Side-chain replacements in an antibody Fv against a Burkholderiales copper-binding protein

The Fv covered a patch of strands and an adjoining loop on a copper-binding protein from Burkholderiales. Its light chain faced a cluster of basic side chains, while its heavy chain lay over a more hydrophobic area edged by a glutamate and an arginine. All structures and binding effects described here were computed, not observed.

Target, possibly one domain of the protein: MPSGNQRVVQALAAALASTSFYAVNAVAQEATASGEVRRIDAAAGKITIKHGAIADLELPAMTLVYHIDAALLADIKPGDKVKFTAKRENSQYVITKISK

Starting Fv: VH: QVQLVQSGAEVKKPGSSVKVSCKASGYTFSITFLSWVRQAPGQGLEWIGGIIPSVGMTNYNAKFQGRVTITVDKSTTTAYMELSSLRSEDTAVYFCARLASVDYSGALDVWGQGTTVTVSS VL: DIQMTQSPSSLSASVGDRVTITCKASQSISDDLAWYQQKPGKAPKFLIYAGKNLASGVPDRFSGSGSGTDFTLTISSLQPEDFATYFCQQYDYPGWTFGQGTKLEIK

Here is the predicted structure of the unmutated complex.
């Protein structure tokens, strides 16, 4: 039996019955990118990152505010060059991994 | 050739709404942040907000939050800005402008010709 | 919001003059600053990005400098077509803001 990924793909396609739309189940919902940290608001769980285009998230080169668990910010400061993993969740972009 | 072509001038009464269009051509519309900027007569430039067309994510200047809606039609590569509850101080030229689509983006490198909106009783 | 303050608000100059316009940000914006030229009845024209880089087709007499909070636009030898209003813009943080403009007039 394949892992749960095969069934999730088919279920999501069925939920979008008006279209043959697979964007939700594509690896494109999550992507790794590089950027420069511009601002941190740990109390609000936010980090501002300037980055190049992130095609898998359909993001242009821009400076964007990401939501992030404050626990991931312990060693991160403004000016740091970072590698991060983000996903689109509802109307927001959420960082799930970040490192220098 | 990169081009932004806007709809024509509008004359509106206070309390009404206006919807300005911006037809884009010559670049990848879906992944390029598109902004709206206005200029009242004899005044400076004021950023209203913008949109990433592919995902529909909008970002608005707090001054306009609640009165402005920015939308796109990806099939016609057209952006729209609707401003509601118009007042006389909304009289301005409204520009659409795109964010530079290369890694050095952040500046507004191509501008539409502007749409004059006049709000008078 | 990051306030952008330009100086002077206006100035008069002659063809051939060296002209300097400044722009000050209320907090550091690194080098995320653009300059625009605007003539009456026209859209702004993109001149400079990242504080110092000329946009395509902009003459070499235009230059930009600065980082952090203090930025300068210089026109080394003013030409008749350079009489216009100049705006700076920060794009370091969402909620982009423009300076109030500097009107450059012929003396």
């Amino acid at each position: 039996m394949p892992s749960g990924n095969q069934r999730v793909v088919q279920a999501l396609a069925a939920a979008l019955a008006s279209t043959s739309f697979y964007a939700v189940n594509a690896v494109a919902q999550e992507a790794t990118a590089s950027g420069e940290v511009r601002r941190i608001d740990a109390a609000a769980g936010k980090i501002t990152i300037k980055h190049g285009a992130i095609a898998d998230l359909e993001l242009p080169a821009m400076t964007l505010v990401y939501h992030i668990d404050a626990a991931l910010l312990a060693d991160i400061k403004p000016g740091d060059k970072v590698k991060f993993t983000a996903k689109r969740e509802n109307s927001q972009y959420v960082i799930t991994k970040i490192s220098k | 050739q990169v081009q932004l072509v806007q709809s024509g001038a509008e004359v509106k009464k206070p309390g009404s709404s206006v919807k300005v269009s911006c037809k884009a051509s010559g670049y990848t519309f879906s992944i390029t942040f598109l902004s709206w900027v206005r200029q009242a007569p004899g005044q400076g430039l004021e950023w209203i907000g913008g949109i990433i067309p592919s995902v529909g994510m909008t970002n608005y200047n707090a001054k306009f939050q609640g009165r402005v809606t920015i939308t796109v039609d990806k099939s016609t590569t057209t952006a729209y800005m609707e401003l509601s509850s118009l007042r006389s101080e909304d009289t301005a030229v409204y520009f659409c402008a795109r964010l530079a689509s290369v890694d050095y983006s952040g500046a507004l490198d191509v501008w539409g010709q502007g749409t004059t909106v006049t709000v008078s009783s | 919001d990051i306030q952008m303050t330009q100086s002077p608000s206006s100035l008069s100059a002659s063809v051939g003059d060296r002209v300097t316009i400044t722009c000050k940000a209320s907090q550091s914006i690194s080098d995320d600053l653009a300059w625009y030229q605007q003539k009456p009845g026209k859209a702004p024209k993109f001149l400079i990005y990242a504080g110092k880089n000329l946009a395509s087709g902009v003459p070499d007499r235009f230059s930009g400098s600065g980082s952090g909070t203090d930025f300068t636009l210089t026109i080394s030898s003013l030409q008749p077509e350079d009489f216009a209003t100049y705006f700076c813009q920060q794009y370091d943080y969402p909620g982009w803001t423009f300076g109030q403009g500097t009107k450059l007039e012929i003396k």

Numbering is sequential along each chain, and binder residues are marked heavy or light. The starting Fv served as the first lead.

When heavy I52T and V55Y were modeled together, the complex was strongly destabilized. Heavy I52 had rested against target P60 and M62, and heavy V55 against target E58 and R88. The mutant could not be placed reliably, so its contacts offered no explanation.

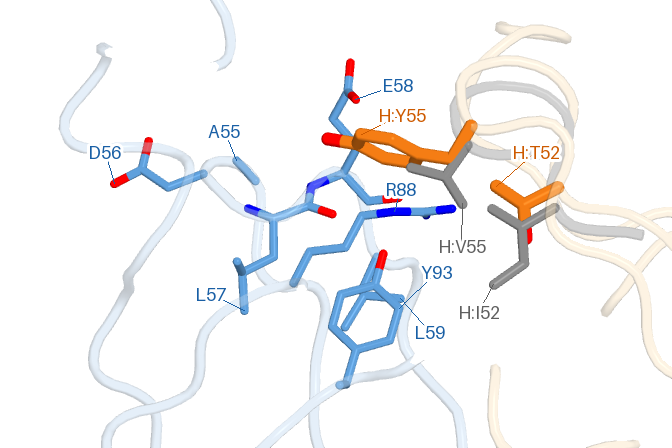
Heavy I52T and V55Y overlaid on the earlier pose near target E58, L59 and R88, with old side chains gray, new ones orange and target residues blue. These views use one predicted model apiece and draw its polar contacts as dashes; only those that persist from model to model count as bonds in the text.

The light D32S and D92N mutant was predicted to bind less avidly than the current lead. Light D32 had formed salt bridges with target R38 and K50, and light D92 with target R38 and R39. The new pose was uncertain, but neutral side chains presumably suited this basic cluster less well.

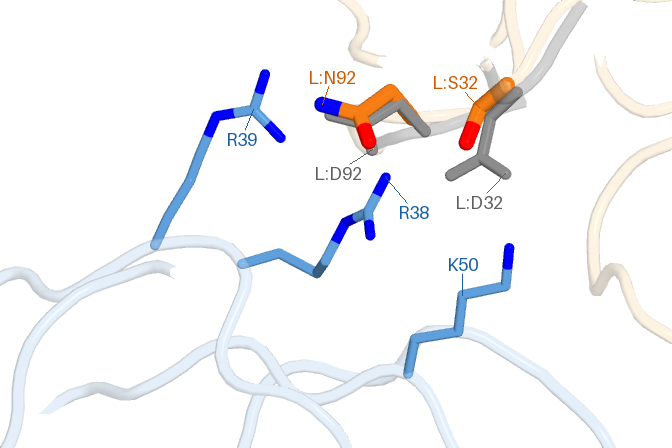
Light D32S and D92N overlaid on the earlier pose beside target R38, R39 and K50.

Swapped into the current lead, heavy I52L and light Y93Q impaired predicted binding. The isoleucine had touched target P60 and M62, and the tyrosine target T48. No dependable pose emerged, and neither replacement could be singled out.

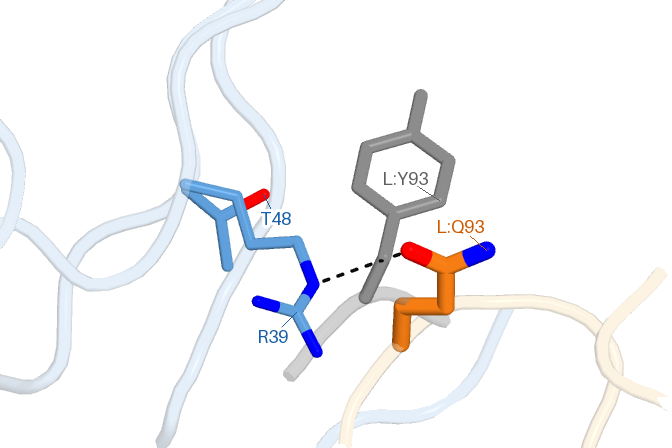
Light Y93Q beside target R39 and T48.

When light S30T, D31T, D32E and Y93F were modeled, stability was about unchanged, and the current lead stayed. Light T30 preserved a hydrogen bond to target R38, while light E32 bridged to target K50 but no longer to R38. Light F93 left target T48. Gains elsewhere, including a hydrogen bond from heavy S105 to target K50, may have offset the losses.

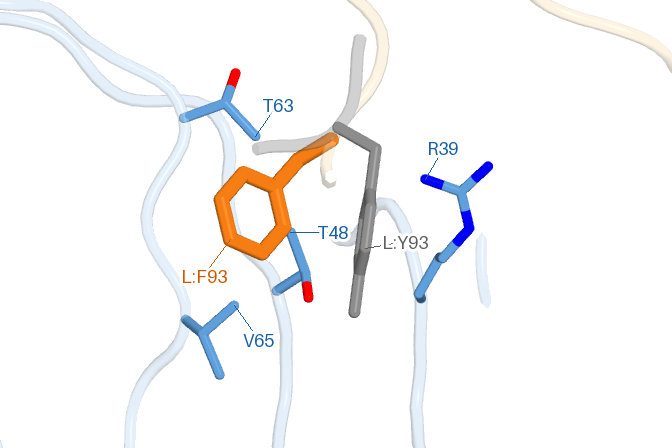
Light Y93F among target R39, T48, T63 and V65.

The heavy M57F and light Y93D mutant was predicted to bind more avidly and became the current lead. Heavy F57 lay against target L64 and Y93, as the methionine had, while light D93 traded contact with target T48 for a salt bridge to R39. The rigid ring, the complementary charge or both could have helped.

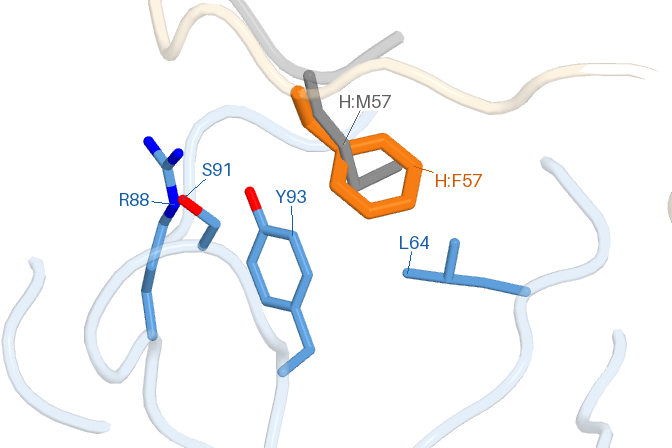
Heavy M57F near target L64, R88, S91 and Y93.

Introduced together, heavy S30T, I31K, S54K and G106N boosted predicted binding and were kept. Heavy K54 formed a salt bridge with target E58, which the serine had only grazed. Heavy N106 hydrogen-bonded to the backbone of target T63, where glycine had made no lasting contact. The other two positions stayed peripheral, though no replacement was tested separately.

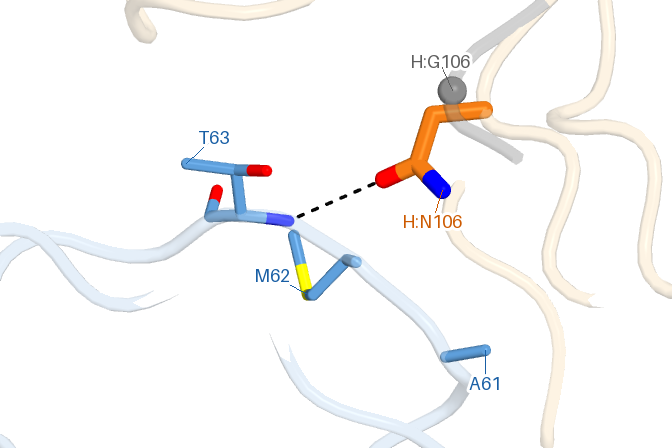
Heavy G106N alongside target A61, M62 and T63.

When heavy F33P was modeled alone, the complex was stabilized, and the proline was carried forward. The phenylalanine had leaned on target M62, whereas the proline met target P60. A compact nonpolar ring may have fitted this loop better than an aromatic one.

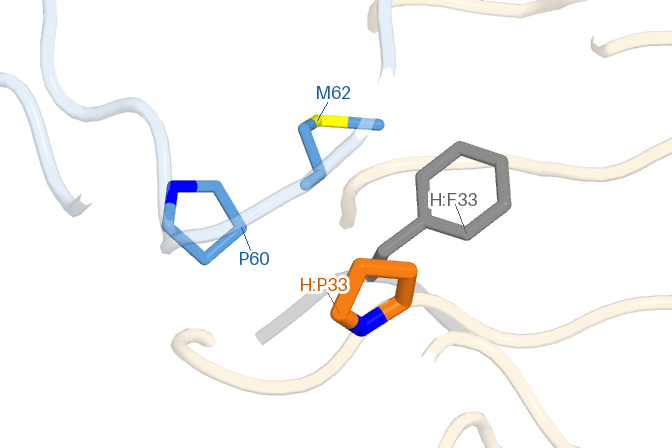
Heavy F33P with target P60 and M62.

The heavy K54H and light P94N mutant was expected to bind far less avidly than the current lead. Histidine replaced the salt bridge to target E58 with a hydrogen bond. Light P94 had covered target T48, T63 and V65, but asparagine reached only V65. Lost charge pairing and lost nonpolar contact were both plausible causes.

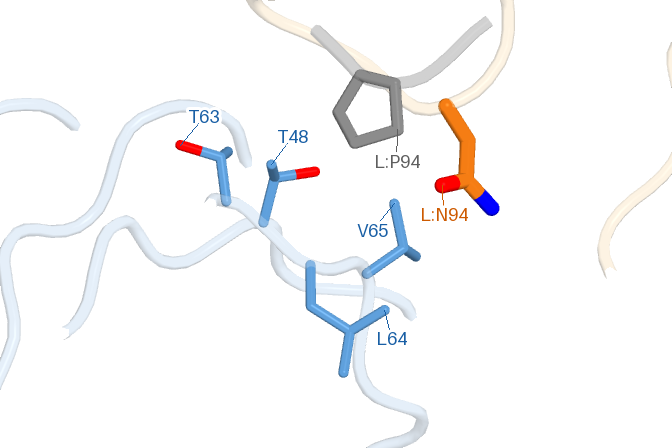
Light P94N facing target T48, T63, L64 and V65.

On its own, light P94G impaired predicted binding. Glycine merely brushed target T48 and V65 and no longer met T63. A new salt bridge from heavy D103 to target K50 did not make up the difference, suggesting that the proline's packing or its backbone rigidity mattered.

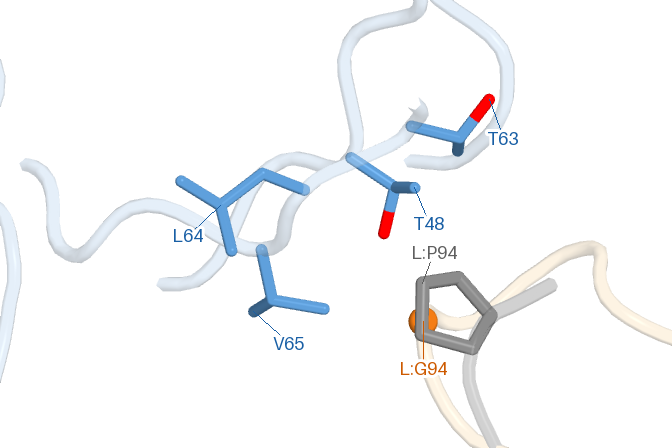
Light P94G facing target T48, T63, L64 and V65.

When heavy K31I was modeled with light S28Q, I29D and D93Y, the complex was greatly destabilized. Heavy position 31 stayed marginal, but light Q28 lost the backbone hydrogen bond to target R39, and light D29 made no stable contact. Light Y93 spread across target R39, T48 and V65 while light P94 lost target T48 and T63, so the tyrosine may have crowded its neighbor.

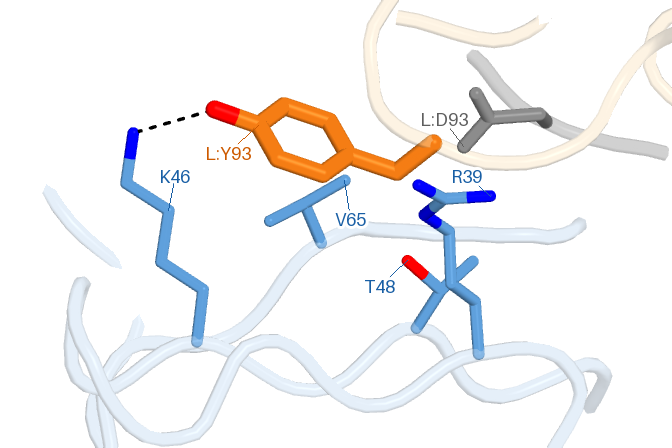
Light D93Y near target R39, K46, T48 and V65.

The heavy F57S and light S28D mutant was predicted to bind much less avidly. Heavy S57 still touched target Y93 and hydrogen-bonded to the backbone of target S91, but gave up L64. Light D28 retained the backbone bond to target R39. Losing the ring's hydrophobic surface seemed the likelier cause, though it was not isolated.

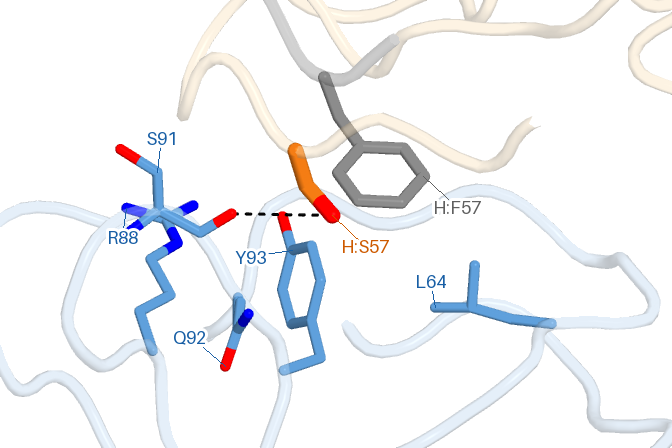
Heavy F57S among target L64, S91 and Y93.

Placed in the current lead, heavy N106M left predicted binding about the same and was not adopted. Asparagine had touched target M62 and hydrogen-bonded to the backbone of T63, while methionine lay against both. Packing apparently could stand in for that bond.

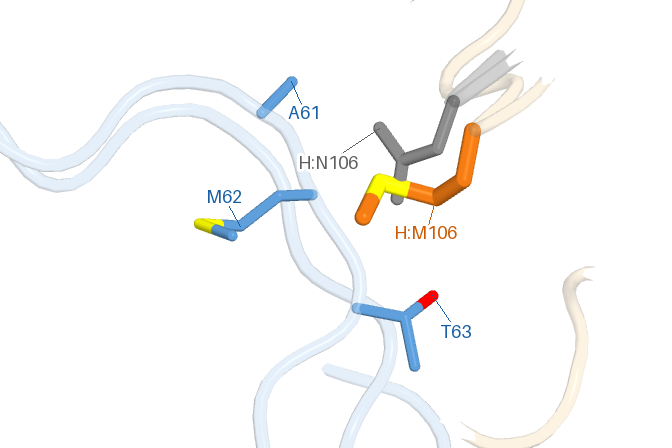
Heavy N106M alongside target A61, M62 and T63.

When heavy V55Y was modeled alone, the complex was severely destabilized. Valine had touched target E58 and made a backbone hydrogen bond to R88. Tyrosine packed against and hydrogen-bonded to both, yet heavy I52, F57 and Y104 lost target M62, L64 and A61, respectively. Its bulk probably disturbed the surrounding hydrophobic fit.

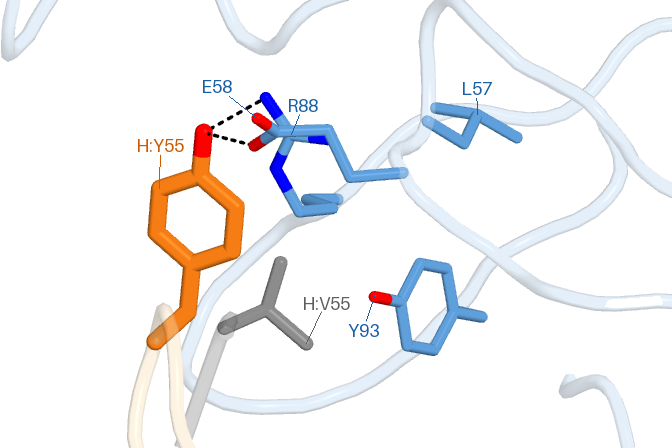
Heavy V55Y near target L57, E58, R88 and Y93.

The heavy N106I and light D92W mutant was expected to bind less avidly than the current lead. Isoleucine kept target M62 but lost the bond to T63. Tryptophan lay against target R38 and made a backbone hydrogen bond there, but could not reproduce the aspartate's salt bridges to R38 and R39. Either loss could have contributed.

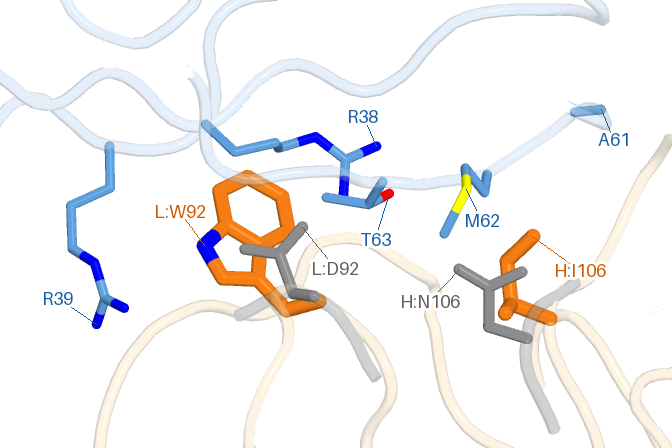
Light D92W and heavy N106I with target R38, R39, M62 and T63.

Swapped in together, heavy N106S and light S30D, Y91F and P94L sharply impaired predicted binding. Heavy S106 lost target M62 and T63, and light L94 kept only target V65 from the proline's footprint. Light D30 gained a salt bridge to target R38 but sat near the like-charged E36, while light position 91 still just skimmed target T63. The cost may have been shared.

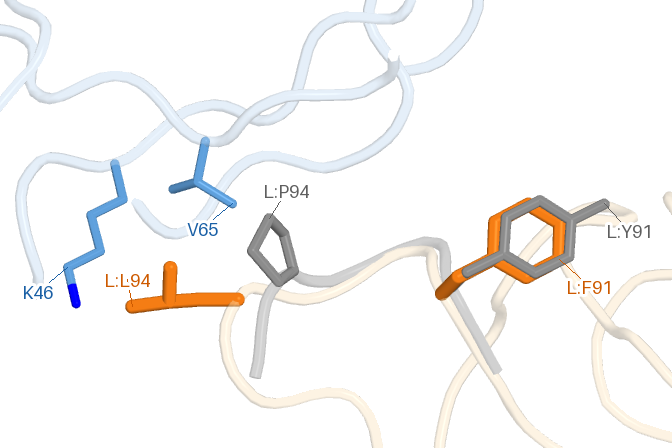
Light P94L and Y91F near target K46 and V65, with the old binder overlaid on the new pose.

When heavy P33Y and light D93M were modeled, the complex was destabilized. Tyrosine met target M62 instead of P60, as the original phenylalanine had. Methionine scarcely reached target R39, against which the aspartate had rested. The returning aromatic bulk or the missing charge might have been responsible.

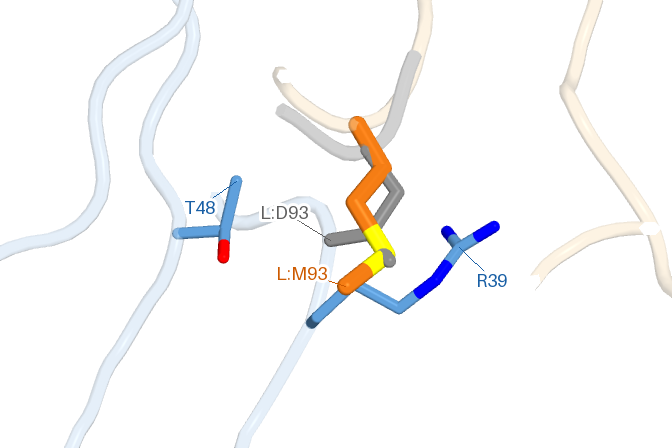
Light D93M beside target R39 and T48.

The heavy Y104N and light W96F mutant was predicted to bind more avidly and became the current lead. The tyrosine had covered target H51, G52 and A61, whereas asparagine only grazed K50 and A61. Light position 96 had no persistent contact in either form. These local contacts did not explain the gain, although light D92 now packed against target R39 and light D93 regained its salt bridge to it.

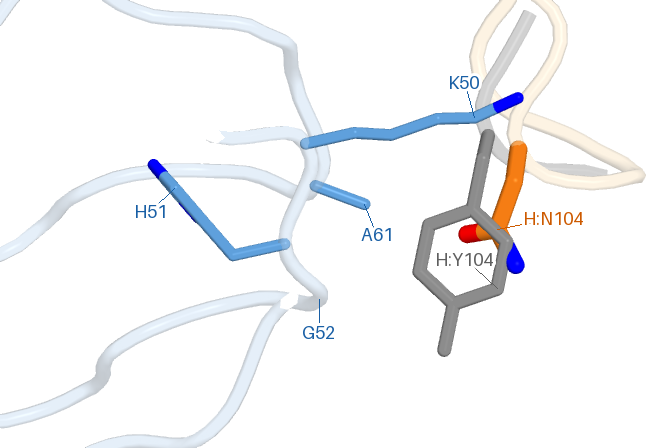
Heavy Y104N near target K50, H51, G52 and A61.

Added to the current lead, heavy V55E and light S28W weakened predicted binding. Glutamate formed a salt bridge with target R88 but brought a like charge close to target E58, which lost its salt bridge with heavy K54. Light W28 preserved the backbone bond to target R39, making repulsion a plausible but unisolated cause.

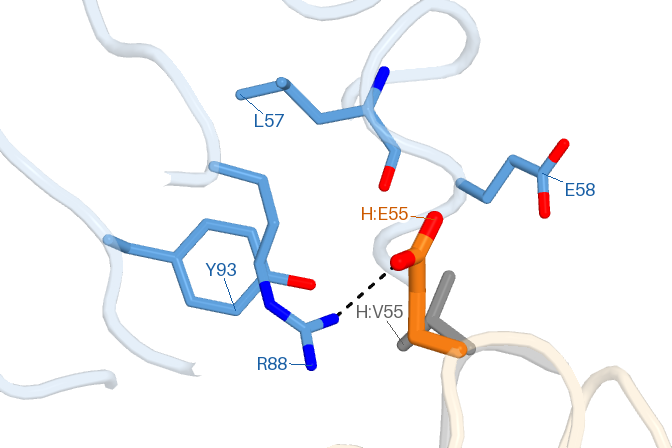
Heavy V55E near target L57, E58, R88 and Y93.

The best design overall carried heavy S30T, I31K, F33P, S54K, M57F, Y104N and G106N with light Y93D and W96F. It was predicted to bind far better than the starting Fv, through a confidently modeled interface.

Final Fv: VH: QVQLVQSGAEVKKPGSSVKVSCKASGYTFTKTPLSWVRQAPGQGLEWIGGIIPKVGFTNYNAKFQGRVTITVDKSTTTAYMELSSLRSEDTAVYFCARLASVDNSNALDVWGQGTTVTVSS VL: DIQMTQSPSSLSASVGDRVTITCKASQSISDDLAWYQQKPGKAPKFLIYAGKNLASGVPDRFSGSGSGTDFTLTISSLQPEDFATYFCQQYDDPGFTFGQGTKLEIK

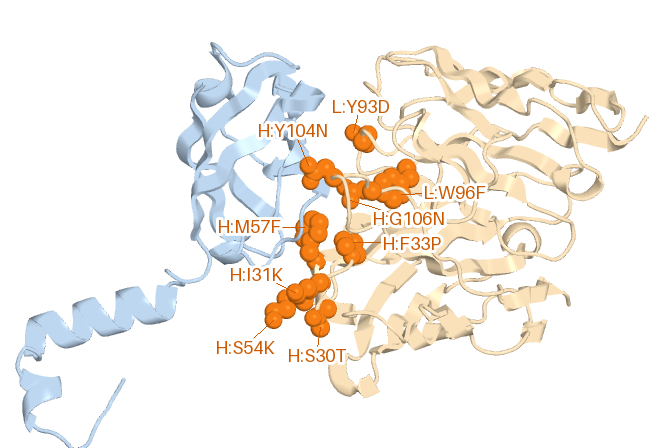
The final complex, with the target pale blue, the binder pale orange and side chains that differ from the start as orange spheres.

On the light chain, the predictions favored acidic side chains facing the basic cluster, with light D32 at target K50, light D92 at target R38 and R39, and light D93 at target R39. They also favored proline at light 94, lying across target T63, L64 and V65.

On the heavy chain, they favored compact nonpolar P33 and I52 over target P60 and M62, aromatic heavy F57 against target L64 and Y93, and positive heavy K54 with small heavy V55 beside target E58. Heavy 106 accepted asparagine or methionine, each reaching both target M62 and T63. Single replacements supported the preferences at heavy 33, 55 and 106 and light 94, while the rest came from combined changes.

The predictions argued against a bulky ring or negative charge at heavy 55, an aromatic at heavy 33, a small side chain at heavy 57, removing light P94, and neutralizing the light-chain aspartates that met the basic cluster. New polar contacts tended not to pay when they came at the expense of existing hydrophobic packing.